Interface mutations in an antibody Fv modelled against the SurA PpiC domain

The target was the PpiC domain of the chaperone SurA from Hahella chejuensis. Its binding site consisted mostly of loops and strands.

Target sequence: VEQSKVRHILVQQNELRDEIAAKKLIEEIYGKVQAGEDFAELAKAYSDDAVSAAAGGSLDWVNPGDMVPEFDQMMRETPVGAVSKPFQSTFGWHILQVQD

Starting Fv: VH: EVQLVQSGAEVKKPGASVKVSCKASGYTFTSYRMHWVRQAPGQGLEWIGGIFPSDGYSYYRRKFQGRVTMTADTSTSTVYMELSSLRSEDTAVYYCARRAGNTPGGGNALEYWGQGTLVTVSS VL: DVQVTQSPSSLSASVGDRVTITCRSSQSLEYGFARTTVSWYLHKPGKAPQLLIYDESIRASGVPDRFSGSGSGTDFTLTISSLQPEDFATYYCLQGSFFIRTFGQGTKVEIK

Structure prediction before any mutation:
């Protein structure tokens, strides 16, 4: 069974930030990562997943099937070392990086 | 073979601190989160918190926030839990437990357990 | 915090009986990106807890077929189809939500 070491940034959809605004924000964050800004610091600053945000977005080692389907699929499809393009779950928009 | 071996029993006075160790072997220490669970006499199991051994990030049940500190030493493959400002109700057997990592969908389960460490807090 | 309640708190049974224990959480909320799952443990005095069932229904390695788990949402069940002498113990469910773990209060299964 293959584990993946993963970090992510979540931008939630809520009463103050609809789906369009959440998508726009995660795309801006993705652009910052692609421009060389530090993923961990961006997670601390922007991620709505408060627990992992404090850890620079880290979810540590994750088993297949631990995540909701959309997240799990993107995790499997993202090459080691790479940052995914923005993707949506029922809770908002994410980017993830498979670290190992 | 996965093994978690804990430090020996402790007797402490109220107000003191205790630090329990959990030495891991038989697997890649930094690849699996470690958790701490306790059981007070006559009570059920109670989760205290967890730690990412790879970078030392730890997170705790709110009840313990401010009194517990978990650390990891990768050179010795050992996790520590320190509980401060001890009270009589902290008397319990403390277990370290490693999450399941080799089974699809098992990441929330606690598969391997240490033998337990009795901590007695008495005046 | 999520509360997890087991039912019953204790029961008396004979060898060969079918035993059913339920686990109910106080809230049925998904926590964003990760699945919330239930696992079941057997615990005897003086020994470490033993994982029986994970991901609601999957038996851990070496666990006999008489143990089965089921359920979804907020309600989960552990069933022992034919109780054996070694099964007299306290059983716990554990609700896991990626970071956070919450045990039920336990169900003591006693002889007779």
């Amino acid at each position: 069974v293959e584990q993946s070491k993963v970090r992510h940034i979540l931008v939630q959809q809520n009463e103050l930030r609809d789906e369009i605004a959440a998508k726009k924000l995660i795309e801006e964050i993705y652009g910052k990562v692609q421009a060389g800004e530090d993923f961990a610091e961006l997670a601390k600053a922007y991620s709505d997943d408060a627990v992992s945000a404090a850890a620079g977005g880290s979810l540590d080692w994750v088993n297949p099937g631990d995540m909701v389907p959309e997240f799990d699929q993107m995790m499997r499809e993202t090459p080691v070392g790479a940052v995914s393009k923005p993707f949506q779950s029922t809770f908002g928009w994410h980017i993830l990086q498979v670290q190992d | 073979e996965v093994q978690l071996v804990q430090s020996g029993a402790e007797v402490k006075k109220p107000g003191a601190s205790v630090k329990v160790s959990c030495k891991a072997s038989g697997y890649t220490f930094t690849s699996y989160r470690m958790h701490w669970v306790r059981q007070a006499p006559g009570q059920g199991l109670e989760w205290i918190g967890g730690i990412f051994p790879s970078d030392g990030y730890s997170y705790y049940r709110r009840k313990f926030q401010g009194r517990v500190t978990m650390t990891a030493d990768t050179s010795t493959s050992t996790v520590y839990m320190e509980l401060s400002s001890l009270r009589s109700e902290d008397t319990a057997v403390y277990y370290c437990a490693r999450r399941a990592g080799n089974t699809p969908g098992g990441g929330n389960a606690l598969e391997y357990w240490g033998q337990g460490t009795l901590v007695t807090v008495s005046s | 915090d999520v509360q997890v309640t087991q039912s019953p708190s204790s029961l008396s049974a004979s060898v060969g009986d079918r035993v059913t224990i339920t686990c109910r959480s106080s809230q049925s909320l998904e926590y964003g990106f990760a699945r919330t799952t239930v696992s079941w443990y057997l615990h005897k005095p003086g020994k470490a807890p033993q994982l029986l069932i994970y991901d609601e229904s999957i038996r851990a390695s070496g666990v006999p077929d008489r143990f089965s788990g089921s359920g979804s949402g907020t309600d989960f069940t552990l069933t022992i189809s034919s109780l054996q002498p070694e099964d007299f113990a306290t059983y716990y469910c554990l609700q896991g939500s990626f970071f956070i773990r919450t045990f039920g209060q336990g169900t003591k299964v006693e002889i007779k």

All structures and outcomes described here were computational predictions, and none was tested experimentally. Residues are numbered sequentially along each chain. Binder residues are labelled heavy or light, and unlabelled residues belong to the target.

In the starting design, the light chain covered a largely hydrophobic surface that included V51, L59, M67 and F71, with H8 and D49 alongside. The heavy chain met Q3, V51, A54, A55 and much of the stretch from S58 to D66.

The first mutant combined heavy Y57→F and light F33→Y. Heavy Y57, in CDR-H2, had hydrogen-bonded to the V51 backbone and rested on A54 and A55. Light F33, in CDR-L1, had lain against H8, D49, L59, M67 and F71, with a backbone hydrogen bond to V68. The calculation favored the mutant over the start, making it the best design so far. Heavy F57 traded its hydrogen bond for packing against V51. Light Y33 kept the V68 bond, touched H94 in place of M67 and hydrogen-bonded to D49, suggesting that this acid offered a useful partner for a hydroxyl.

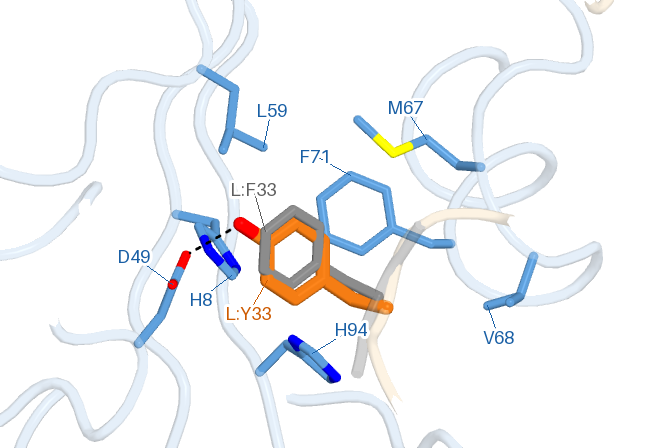
Light F33→Y with the old side chain in gray, the new one in orange, and target residues including H8, D49 and H94 in blue. Each close-up shows one of several predicted models, with close polar atoms joined by dashes; the description keeps to bonds found in a majority of the models.

Heavy F57→Y was then paired with light F98→G. The heavy-chain ring had contacted V51, A54 and A55, and light F98, in CDR-L3, had covered L59, V62 and M67. This mutant was strongly disfavored relative to the best design so far. It could not be placed reliably on the target. Because the start had accommodated heavy Y57, the loss of a hydrophobic side chain at light 98 was the likelier cause.

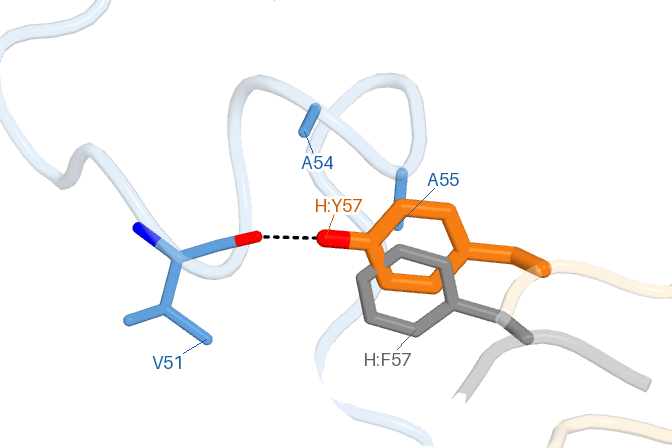
Heavy F57→Y beside target V51, A54 and A55.

Heavy G107→A and light E30→L changed a CDR-H3 glycine whose backbone bonded to D66 and a CDR-L1 glutamate that grazed F91. The pair was disfavored. Heavy A107 touched D66 without the bond, and light L30 made no lasting contact. Heavy R99 gained a salt bridge to D66 but lost its bonds to Q3 and N63, while heavy G105 released P64. The added methyl group may have disturbed the loop.

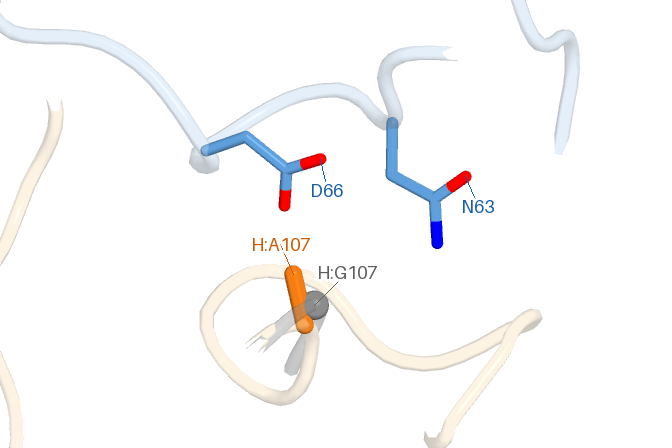
Heavy G107→A with target N63 and D66.

Another mutant joined heavy F57→Y, over V51, A54 and A55, to light Y33→E, which replaced the ring bonded to D49 and seated among H8, L59, F71 and H94. The calculation disfavored it by a wide margin and gave no dependable binding geometry. Glutamate would have removed the aromatic packing and put a negative charge near D49, a plausible explanation.

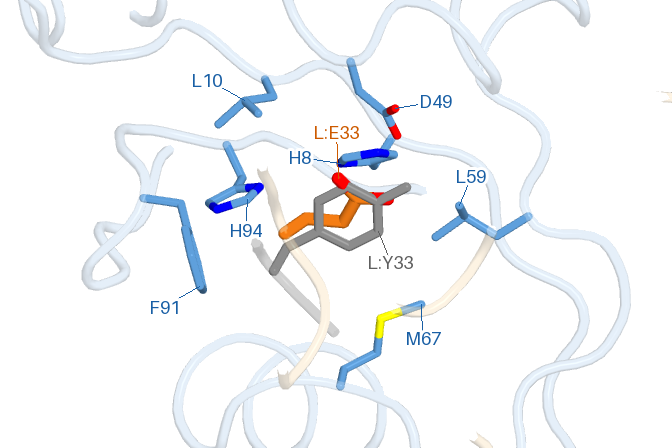
Light Y33→E among target residues including H8, D49, L59 and H94.

Heavy R33→Y, in CDR-H1, came with heavy T103→I, in CDR-H3. The arginine had touched D60 lightly, and the threonine backbone had bonded to N63. This combination was disfavored. Heavy Y33 only skimmed L59, D60 and W61, heavy I103 had no stable contact, and heavy F52 shifted from S58, L59 and D60 to W61. The new side chains apparently offered little to replace what was lost.

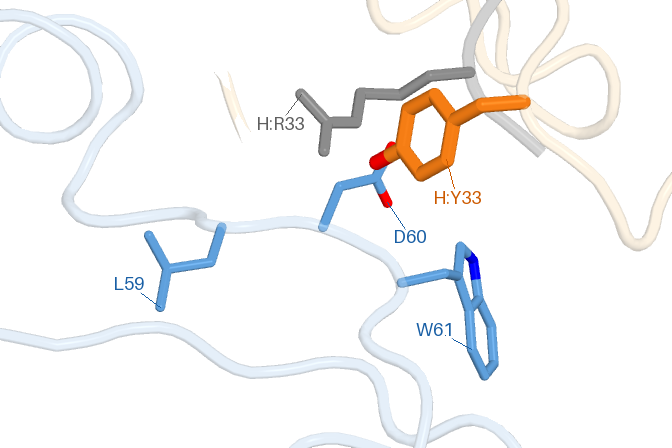
Heavy R33→Y near target L59, D60 and W61.

Heavy T30→V and heavy F57→I altered a CDR-H1 residue at the edge of D60 and W61 and the ring over V51, A54 and A55. The calculation disfavored the result. Heavy V30 made no persistent contact, heavy I57 reached only A55, and heavy F52 lost S58. A branched side chain probably covered this patch less well than a flat ring.

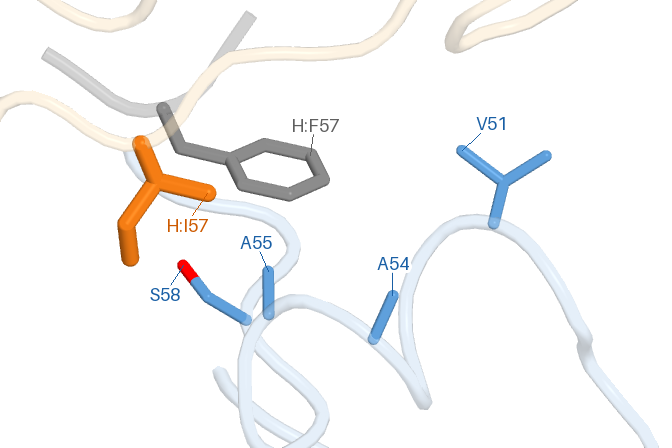
Heavy F57→I with target V51, A54, A55 and S58.

Light A34→N was tested with light F98→Y. The alanine, in CDR-L1, had made faint contact with D66, M67 and V68, while the phenylalanine had lain on L59, V62 and M67. The mutant was heavily disfavored, and its position on the target was uncertain. Both mutations brought polar groups toward hydrophobic residues, which may have been costly, but no contacts were available to confirm this.

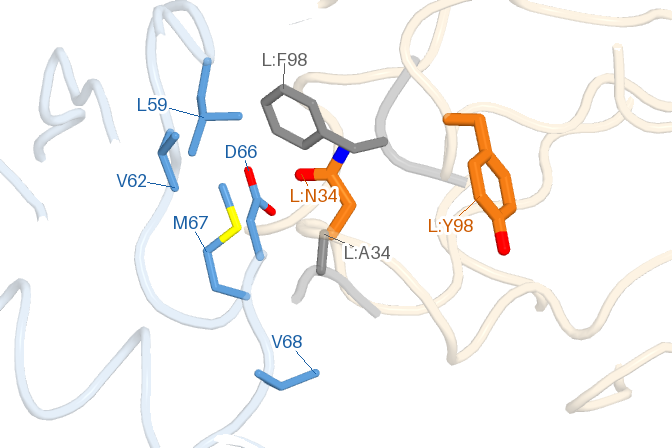
Light F98→Y and light A34→N with target L59, V62, D66, M67 and V68.

In CDR-H3, heavy G101→R and heavy N102→G replaced neighbors that had brushed V1 and N63. The calculation disfavored the change. Heavy R101 bonded to N63 through its backbone, and heavy G102 grazed N63 and P64. However, heavy T103 lost its N63 bond, and heavy R99 exchanged its Q3 and N63 bonds for a D66 salt bridge. The original network seemed the better fit.

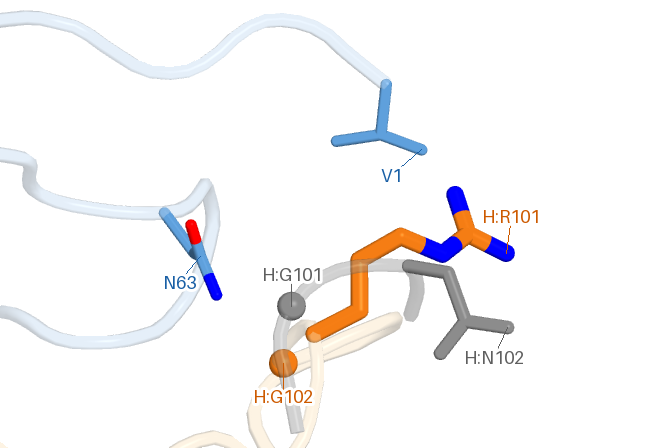
Heavy G101→R and heavy N102→G near target V1 and N63.

In CDR-L3, light F98→L and light I100→F replaced the ring on L59, V62 and M67 and an isoleucine with no regular target contact. The mutant was favored and became the best design so far. Light L98 retained only L59, while light F100 reached V51. Heavy R99 gained packing against W61, although heavy F52 lost L59 and heavy S54 lost its D60 bond. Added coverage of V51 may have helped, with leucine remaining hydrophobic enough for L59.

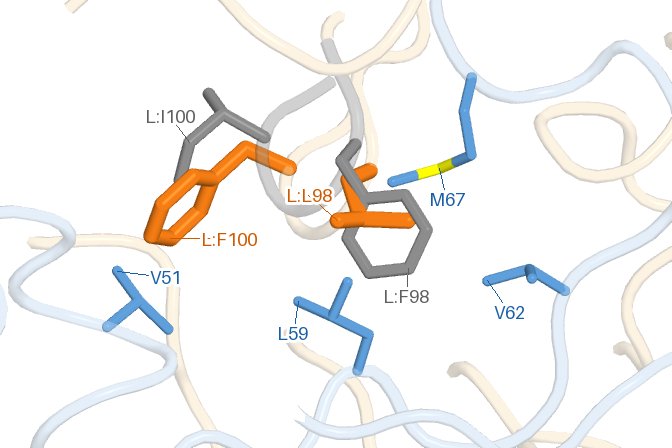
Light F98→L and light I100→F with target V51, L59, V62 and M67.

Heavy G101→R and heavy N102→G were repeated on this new background, where both original residues lightly touched N63, the glycine also Q3 and the asparagine V1. They were again disfavored. Heavy R101 formed its backbone bond to N63, but heavy A100 lost its own, and heavy S31 and heavy R99 lost packing against W61. Moving the glycine probably changed the loop's preferred shape.

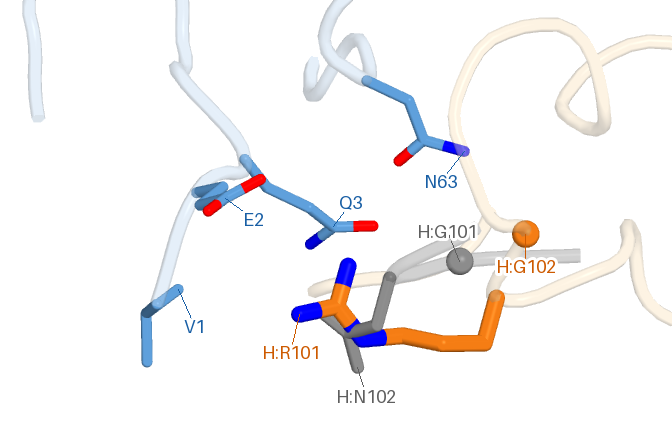
Heavy G101→R and heavy N102→G with target V1, E2, Q3 and N63.

Heavy F57→I was next combined with heavy N102→Y. The phenylalanine had rested on A54 and A55, and the asparagine had skimmed V1 and N63. The calculation disfavored this mutant. Heavy I57 held only A55. The heavy Y102 backbone bonded to N63 as heavy A100 and heavy T103 lost their bonds to it, and heavy D55 approached the similarly charged D60. These changes may have outweighed gains at L59 and W61.

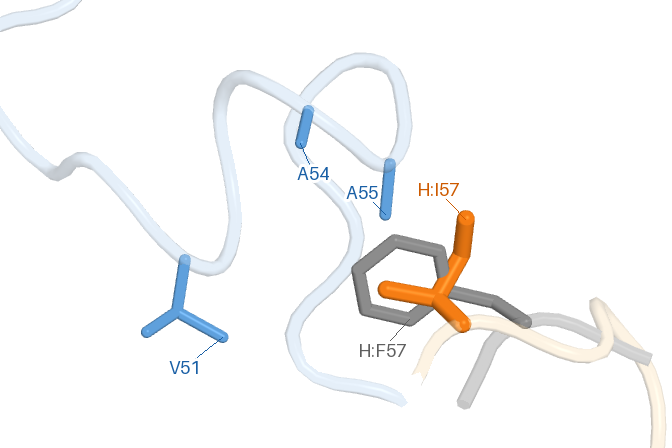
Heavy F57→I beside target V51, A54 and A55.

Heavy R99→Y and light F99→W changed both CDR3 loops. The arginine had hydrogen-bonded to Q3, N63 and the W61 backbone, and the phenylalanine had contacted V51, S52 and L59. The pair was strongly disfavored. Heavy Y99 had no sustained contact, and light W99 lost S52. Despite new heavy-chain bonds to D60 and N63, tyrosine appeared unable to replace arginine's reach and multiple hydrogen-bond donors.

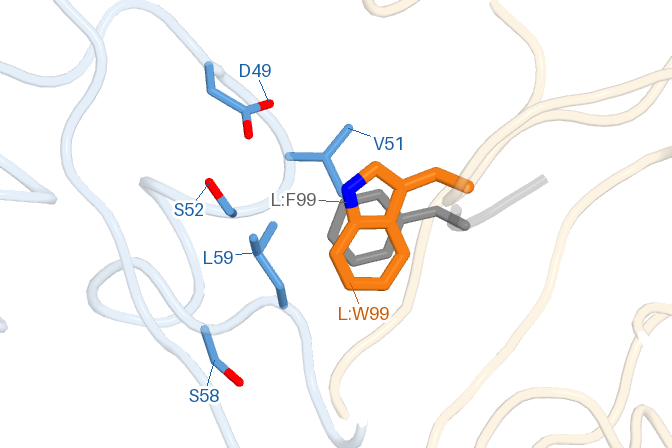
Light F99→W among target D49, V51, S52, S58 and L59.

Heavy G105→T accompanied light F99→T. The CDR-H3 glycine had bonded backbone to backbone with P64, and the ring had spanned V51, S52 and L59. The calculation disfavored this mutant sharply. The Fv shifted on the target, heavy T105 disengaged, and light T99 kept only V51. Either a less flexible loop or reduced hydrophobic coverage could have been responsible.

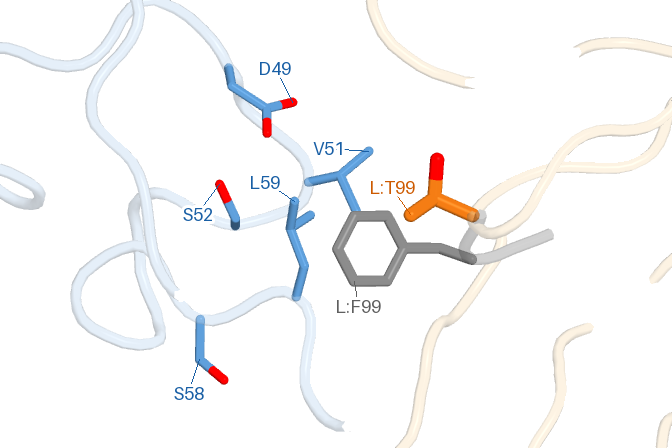
Light F99→T among target D49, V51, S52, S58 and L59.

Heavy R33→L and light Y33→R followed. Heavy R33 had contacted D60 and bonded to the L59 backbone, while light Y33 had sat among H8, L59, M67, F71 and H94, bonding to D49 and V68. The mutant was disfavored by a large margin, with no trustworthy placement. A positive charge near D49 may have been a poor substitute for a ring, although the heavy-chain mutation could also have contributed.

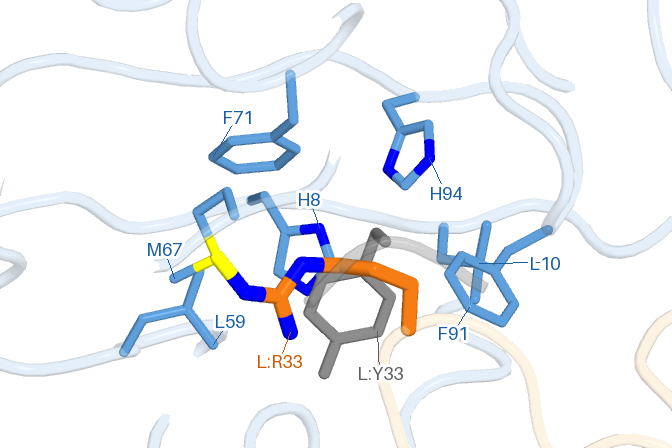
Light Y33→R with target residues including H8, L59, F71 and H94.

Heavy R33→L was also paired with heavy G105→S, altering the arginine at L59 and D60 and the glycine bonded to P64. The calculation strongly disfavored the pair and did not settle on a binding mode. Leucine could not complement the charge of D60, and serine may have hindered the close backbone approach to P64, but their effects were not separable.

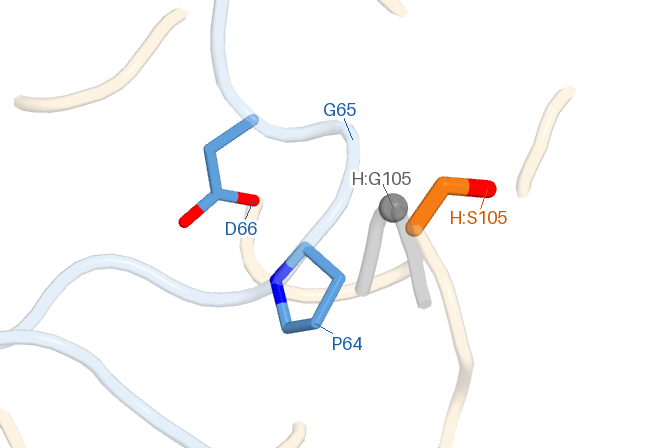
Heavy G105→S beside target P64, G65 and D66.

Heavy T30→R and heavy F52→S replaced a threonine that grazed D60 and W61 and a CDR-H2 ring lying on S58 and D60. Favored by the calculation, this mutant became the best design so far. Heavy R30 only brushed W61, but heavy S52 hydrogen-bonded to D60. Salt bridges formed from heavy R33 to D60 and from heavy D55 to K5. Removing the ring probably made room for polar pairing, offsetting the approach of heavy D55 to D60 and some lost packing at S52, A54 and W61.

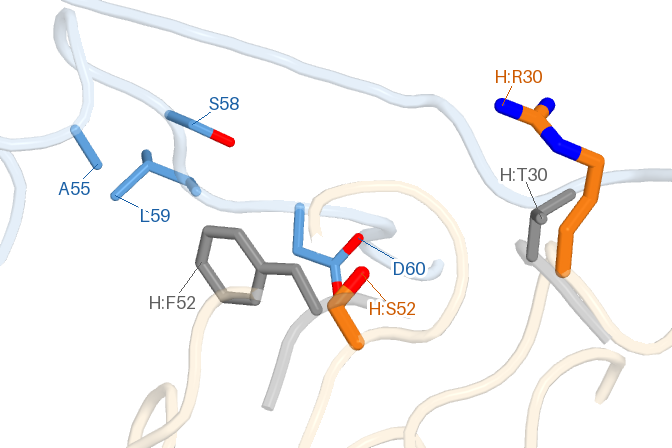
Heavy F52→S and heavy T30→R with target A55, S58, L59 and D60.

Heavy R99→Q was combined with light Y31→K. The arginine had bonded to Q3, W61 and N63 and now also formed a salt bridge with D66, while the CDR-L1 tyrosine had lain against V51. The mutant was heavily disfavored. Light K31 still contacted V51, but heavy Q99 merely grazed Q3 and W61. Heavy S31 lost its Q3 bond, and heavy Y59 lost V51. Glutamine probably lacked the length and charge to sustain the network.

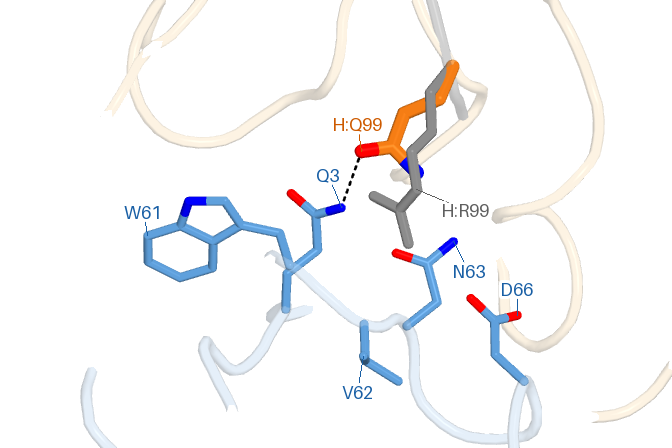
Heavy R99→Q with target Q3, W61, V62, N63 and D66.

Heavy G107→T and light Y33→F changed the glycine whose backbone bonded to D66 and the tyrosine whose side chain bonded to D49. The calculation strongly disfavored them. Heavy T107 contacted N63 and hydrogen-bonded to D66, but heavy R99 and heavy A100 lost their N63 bonds. Light F33 stayed in place without the D49 bond. Loop crowding and the missing hydroxyl were both plausible causes.

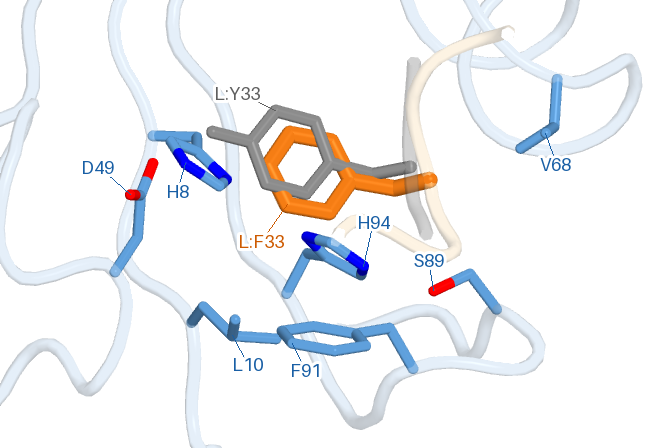
Light Y33→F among target residues including H8, D49, F91 and H94.

The best design overall carried heavy T30→R, heavy F52→S, heavy Y57→F, light F33→Y, light F98→L and light I100→F. It was strongly favored over the start, and its interface was predicted with moderate confidence.

Final Fv: VH: EVQLVQSGAEVKKPGASVKVSCKASGYTFRSYRMHWVRQAPGQGLEWIGGISPSDGFSYYRRKFQGRVTMTADTSTSTVYMELSSLRSEDTAVYYCARRAGNTPGGGNALEYWGQGTLVTVSS VL: DVQVTQSPSSLSASVGDRVTITCRSSQSLEYGYARTTVSWYLHKPGKAPQLLIYDESIRASGVPDRFSGSGSGTDFTLTISSLQPEDFATYYCLQGSLFFRTFGQGTKVEIK

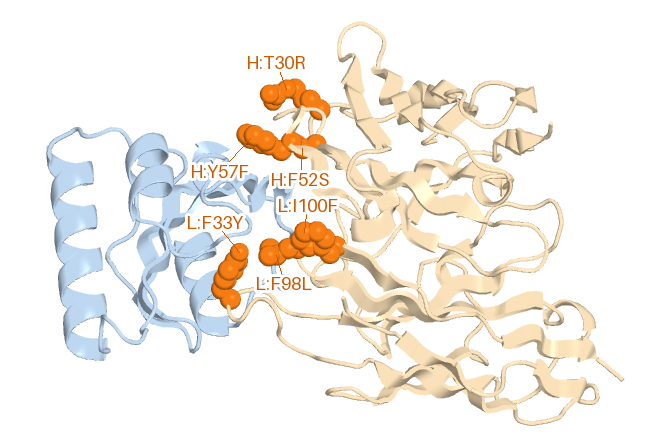
The whole final complex, with the target in pale blue, the binder in pale orange and side chains that differ from the start as orange spheres.

Because mutations came in pairs, the preferences at individual positions remained inferences. On the hydrophobic surface, the predictions favored tyrosine at light 33, with its ring among H8, L59, F71 and H94 and its hydroxyl at D49. They also favored nonpolar coverage of V51, L59 and A55, supplied by leucine at light 98 and phenylalanine at light 99, light 100 and heavy 57. Light R35 engaged G65, D66 and M67 but was never varied.

On the polar surface, the predictions favored arginine at heavy 33 and a small hydrogen-bonding residue at heavy 52 beside D60. They favored arginine at heavy 99 to link Q3, W61, N63 and D66, and glycines at heavy 105 and heavy 107 for backbone bonds to P64 and D66. The changes to avoid, on the same computed evidence, were charge at light 33, glycine or tyrosine at light 98, threonine or tryptophan at light 99, isoleucine at heavy 57, loss of either of those heavy-chain arginines, and CDR-H3 substitutions that rearranged the bonds around N63.